User: The target is the archaeal protein ArsC.

Target sequence: MKILFICKHNKFRSKVSESIFNQLNKNKKILAESAGLIGSDHPTPESVVNVLMEKGYDLKDRIARRVDSSKINNYDLLVIVADNVDPAFFKNSFNGEIIWWKITDCIDTDIPGIRKRVDEIEEKVKVLARGFN

Starting minibinder: QTKKELRKEFLKSFKKLVKQAKKVQKKIKKVSKGKPPPSTFDGYNDEEDELEIELFMLIMQMFESFYDFKQEMGDDEIPQSLYNIVYNALDSLN

Reply: All structures and effects on binding here are computed, reflecting a prediction model's assessment of the interface rather than measurement.

User: What does M57H do? The binder's Met57 rests against target Phe89.

Reply: The modelled interface deteriorates. No reliable pose emerges, but polar histidine probably suits that aromatic neighbour less than methionine does.

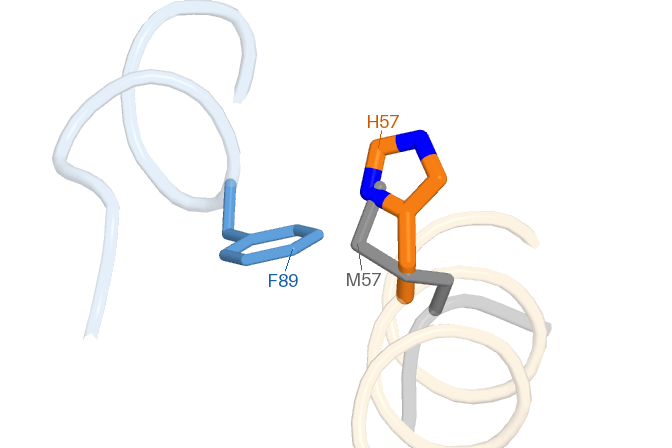
M57H beside target Phe89, with the old side chain gray, the new one orange and the target blue. In every panel, a dashed line is a polar contact in that particular model; some don't hold up in repeat predictions, and the text doesn't count them.

User: And L55F+F56Y? Binder Leu55 grazes target Arg66, while Phe56 contacts target Leu37, Val67 and Phe90.

Reply: The interface deteriorates, leaving the binder's placement uncertain. Burying tyrosine's hydroxyl in a hydrophobic patch may be costly, though either substitution could be responsible.

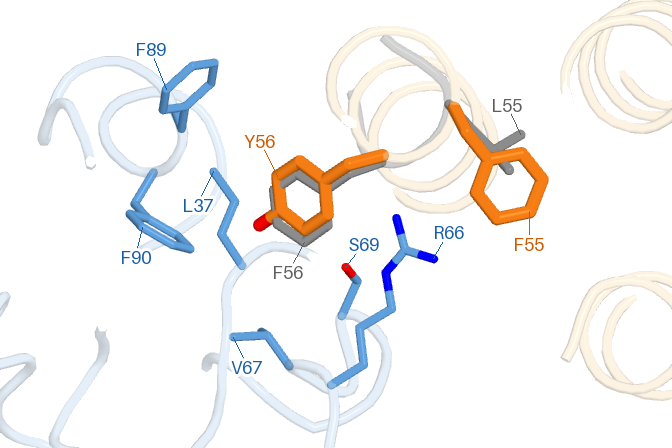
L55F+F56Y near target Leu37, Arg66, Val67 and Phe90.

User: What about S39K+I59M? Ser39, in the binder's loop, hydrogen-bonds backbone to backbone with target Asp108, and Ile59 brushes target Ser69.

Reply: This improves the modelled interface and becomes the incumbent, the design that further variants build on. Both contacts persist, and binder Phe41 gains a backbone hydrogen bond to target Asp105. The loop may sit better, but neither substitution is isolated.

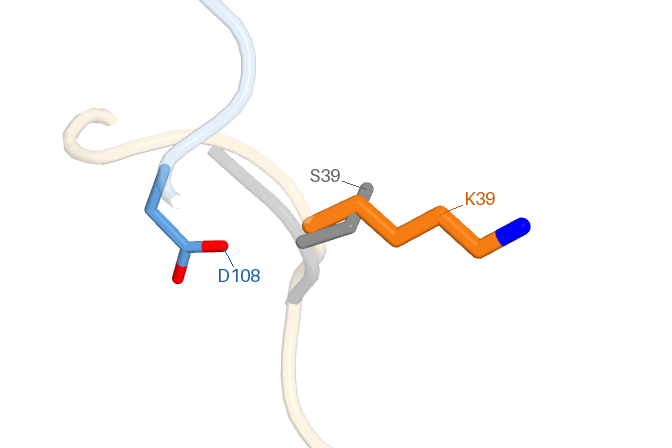
S39K beside target Asp108.

User: How does N45D+E64K fare? Binder Asn45 lightly touches target Lys8, as Glu64 does target Asn92 and Ser93.

Reply: The interface is essentially unchanged, so the incumbent stays. Asp45 forms a salt bridge with Lys8 and Lys64 settles against Asn92 and Ser93, apparently without net benefit.

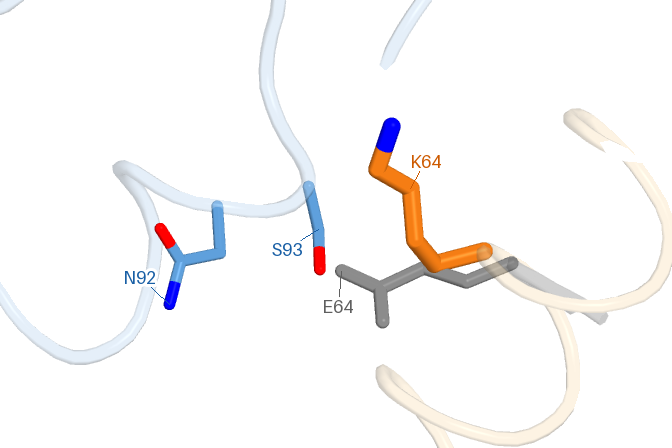
E64K beside target Asn92 and Ser93.

User: And E64Q alone, at that same glancing contact?

Reply: It makes little difference. Gln64 lies against target Ser93, and removing the negative charge seems insufficient to help.

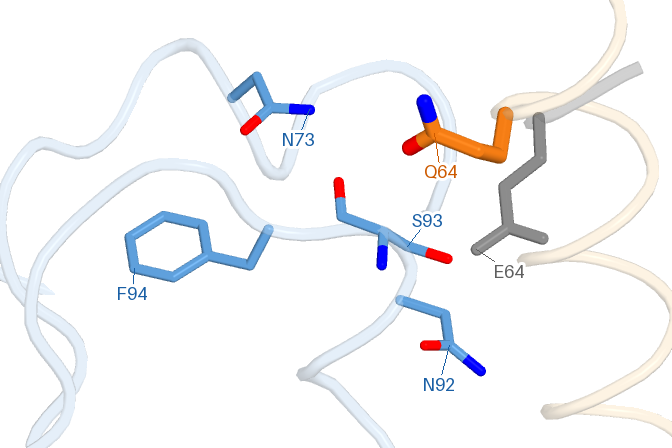
E64Q near target Asn92 and Ser93.

User: What about K39R+D49R? Binder Lys39 holds the backbone bond to target Asp108, while Asp49 contacts target Ile38 and salt-bridges target Lys8.

Reply: The modelled interface deteriorates sharply, with no dependable pose. Reversing the charge beside Lys8 plausibly turns attraction into repulsion, although K39R may contribute.

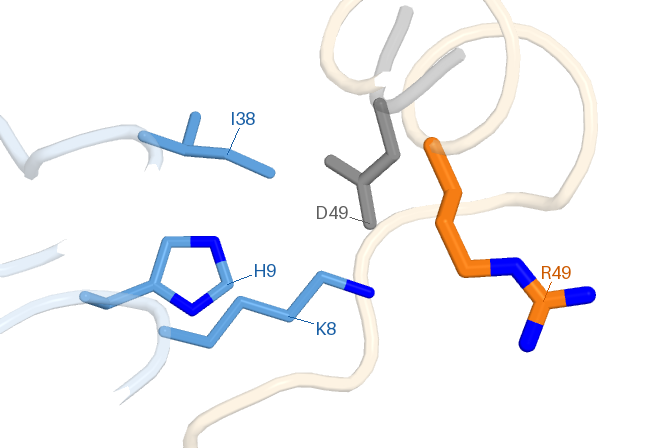
D49R near target Lys8, His9 and Ile38.

User: Consider M60L+F63A, in the binder's second helix. Both residues contact target Ser69, and Phe63 also meets target Ser70.

Reply: The interface improves, and both substitutions carry forward. Leu60 keeps Ser69 and adds target Ser93, while Ala63 retains only Ser69. Leucine may fit better, or the small polar serines may favor a less bulky neighbour.

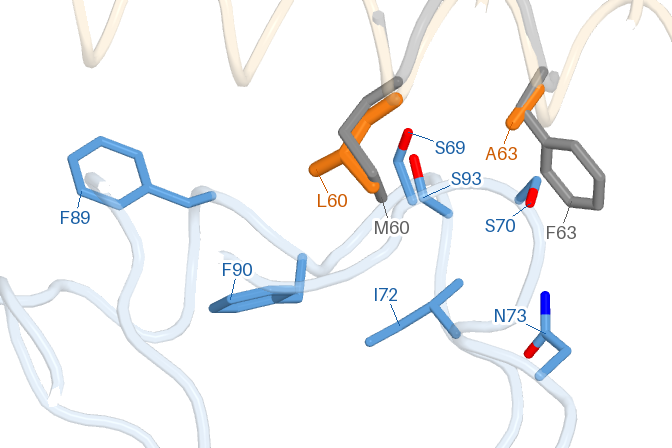
M60L+F63A near target Ser69, Ser70 and Ser93.

User: What does S32A do? Binder Ser32 is a loop residue without lasting target contact.

Reply: The prediction holds level. Ala32 finds no steady partner either, which probably explains why.

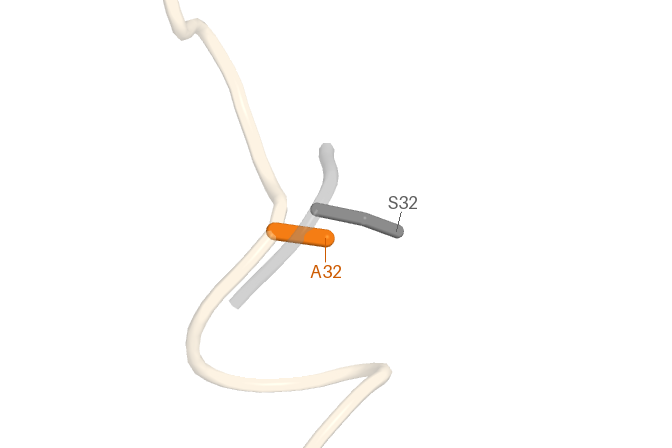
S32A, with no target residue near enough to draw.

User: And E64Y? In the incumbent, Glu64 rests against target Asn92.

Reply: The modelled interface improves, giving a new incumbent. Tyr64 lies against target Ser93 and Asn95 and hydrogen-bonds to the latter, while binder Leu60 gains target Ile72 and Phe90. The benefit may come from how the helix settles rather than from any single bond.

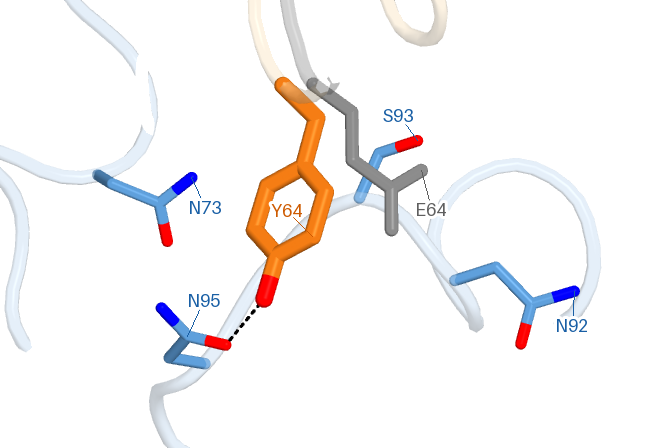
E64Y near target Asn92, Ser93 and Asn95.

User: How about F56L? Binder Phe56 still sits against target Leu37, Val67 and Phe90.

Reply: Leucine improves the interface and joins the incumbent. It keeps Leu37 and Val67 and trades Phe90 for target Phe89. Binder Ile53 also gains Leu37, and binder Leu60 gains Phe89 while losing target Ser93. A smaller hydrophobic side chain seems to let its neighbours nestle into this patch.

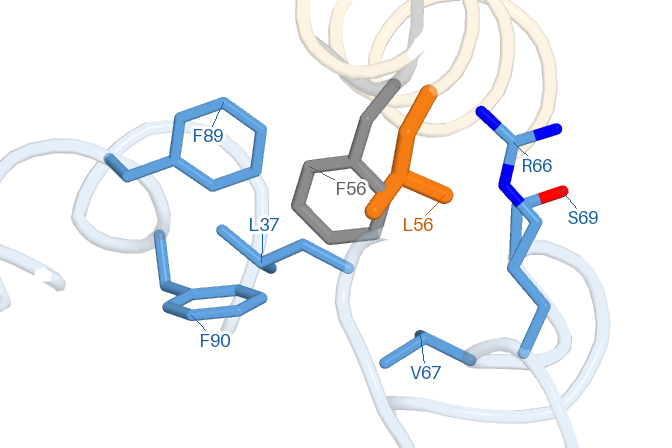
F56L among target Leu37, Val67, Phe89 and Phe90.

User: What of Y64Q? Binder Tyr64 contacts target Ser93 and hydrogen-bonds to target Asn95.

Reply: There is no appreciable change, so Tyr64 stays. Gln64 hydrogen-bonds to target Asn73 and touches target Asn92 and Ser93, perhaps compensating for the bonds to Asn95 lost here and at binder Tyr67. The contacts don't fully explain why glutamine matches tyrosine now but only matches glutamate in the earlier design.

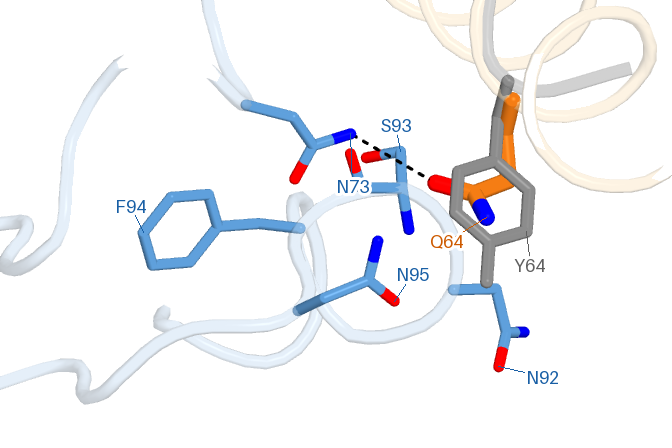
Y64Q near target Asn73, Ser93 and Asn95.

User: And G43R+L55M? Binder Gly43 skims target His9, and Leu55 skims target Arg66.

Reply: The modelled interface deteriorates badly. Arg43 gains packing and a backbone bond with His9, and Met55 stays peripheral, but the loop loses its backbone bonds to target Asp108 and Lys8 and its contact with target Ile107. Glycine's flexibility may be needed for the loop's shape, though the pair prevents firm attribution.

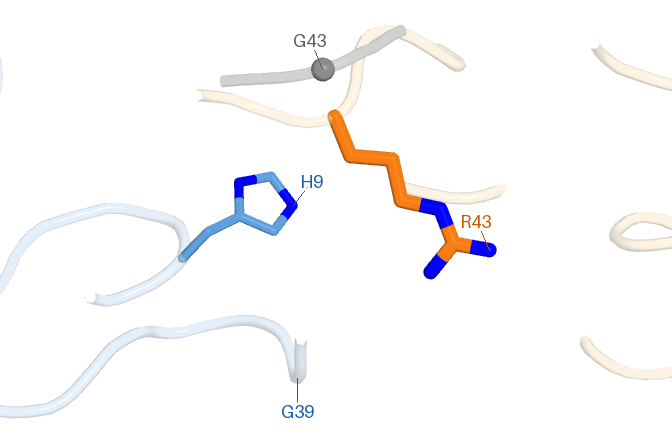
G43R beside target His9 and Gly39.

User: What about F41N+L60Y? Binder Phe41 is surrounded by target Phe12, Pro45, Val48, Cys106, Asp108 and Ile114. Leu60 meets target Ser69, Ile72, Phe89 and Phe90.

Reply: A severe deterioration follows, and the binder cannot be placed with confidence. Asparagine probably underfills a largely hydrophobic pocket, while tyrosine may crowd the other patch. Either could account for it.

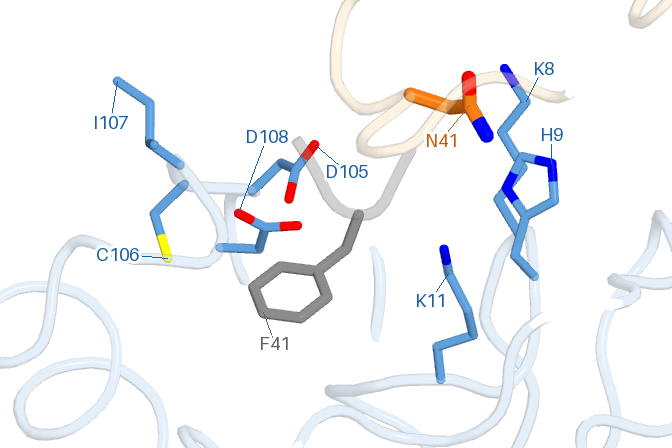
F41N, with the variant laid onto the earlier design's pose, near target His9, Cys106 and Asp108.

User: How does L90I fare? Leu90, in the binder's third helix, only just reaches target Ser69 and Ser70.

Reply: The interface stays much the same. Ile90 is equally marginal, so its different branching likely matters little.

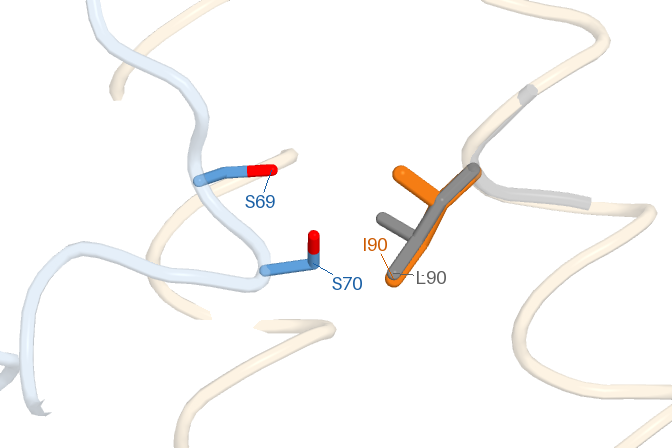
L90I near target Ser69 and Ser70.

User: And T40S+F41M? Binder Thr40 hydrogen-bonds to target Asp105 and touches target Cys106 and Ile107, while Phe41 fills its pocket.

Reply: This variant's interface deteriorates. Ser40 keeps the hydrogen bond but loses the packing. Met41 reaches the same pocket residues, yet the loop's backbone bonds to target Lys8, His9 and Asp108 disappear. Threonine's methyl, phenylalanine's rigid ring or both may brace the loop.

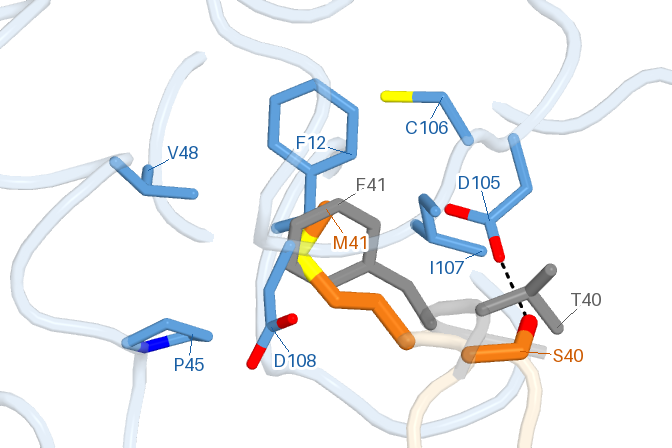
T40S+F41M near target Phe12, Val48, Cys106 and Ile107.

User: What does D42E+A63F do? Binder Asp42 salt-bridges target Arg13, hydrogen-bonds to target Asn84 and makes backbone bonds with target Lys8 and Asp105. Ala63 touches target Ser69.

Reply: The modelled interface deteriorates greatly. Glu42 keeps Arg13 and Asn84, but its Lys8 backbone bond moves to target His9, and binder Phe41 loses its bond to Asp105. Phe63 regains target Ser70, while binder Tyr67 loses target Asn95. The longer acid may displace the loop, or the ring may shift the helix.

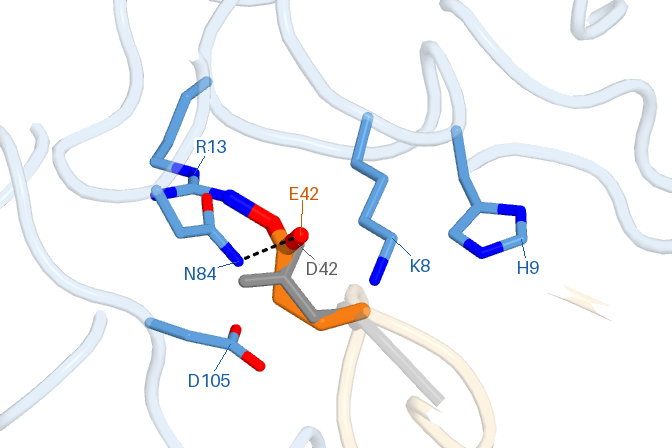
D42E among target Lys8, Arg13, Asn84 and Asp105.

User: And D42Y+N45M? Binder Asp42 holds that same polar network, and Asn45 grazes target Lys8.

Reply: Here the deterioration is large. Tyr42 merely brushes target Asp105, losing the links to target Arg13 and Asn84, and neighbouring loop contacts weaken, although Met45 leans on Lys8. Losing the compact acid is a plausible cause, but it isn't tested alone.

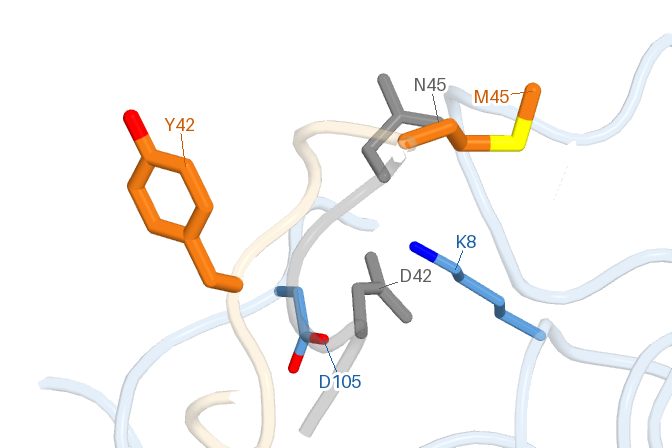
D42Y+N45M, with the old binder laid onto the new pose, near target Lys8 and Asp105.

User: What about D49E+A63G? Binder Asp49 lies against target Lys8 and Ile38, salt-bridging the lysine, and Ala63 meets target Ser69.

Reply: The interface deteriorates steeply. Glu49 retains the salt bridge and Ile38 but no longer packs against Lys8. Gly63 makes only faint contact, and binder Tyr64 and Tyr67 lose their hydrogen bonds to target Asn95. Glycine may loosen the helix, and glutamate may be too long, but their effects can't be separated.

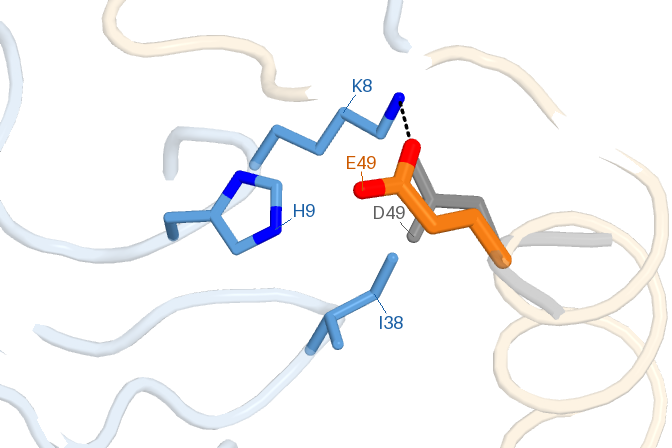
D49E near target Lys8, His9 and Ile38.

User: Which design is best overall?

Reply: The incumbent carrying S39K+F56L+I59M+M60L+F63A+E64Y, whose interface is confidently predicted and greatly improved over the start.

Its sequence: QTKKELRKEFLKSFKKLVKQAKKVQKKIKKVSKGKPPPKTFDGYNDEEDELEIELLMLMLQMAYSFYDFKQEMGDDEIPQSLYNIVYNALDSLN

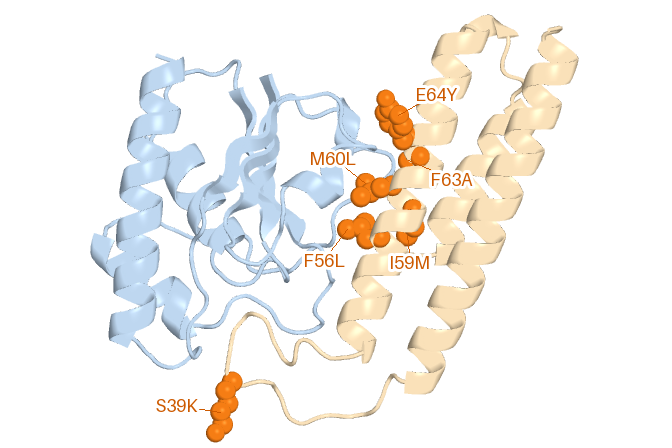
The final complex, with the target pale blue, the binder pale orange and side chains that differ from the start as orange spheres.

User: What does this target want from a binder?

Reply: The predictions favor a closely fitted loop and a helix with a hydrophobic face, though much of the evidence comes from paired substitutions. In the binder's loop, that means a backbone bond from position 39 to target Asp108, threonine at 40, phenylalanine filling the pocket at 41, a short acid at 42 facing target Arg13, and probably glycine at 43.

Along the binder's helix, they favor Asp49 opposite target Lys8, with Glu52, never varied, pairing with target Arg66. Nonaromatic hydrophobic side chains at 53, 56, 57 and 60 cover the patch around target Leu37, Val67 and Phe89. Alanine suits 63, and tyrosine or glutamine suits 64.

The predictions argue against positive charge at 49, polar groups in the hydrophobic sites, longer replacements for Asp42 or Asp49, glycine at 63, and new contacts gained at the expense of the loop's backbone bonds.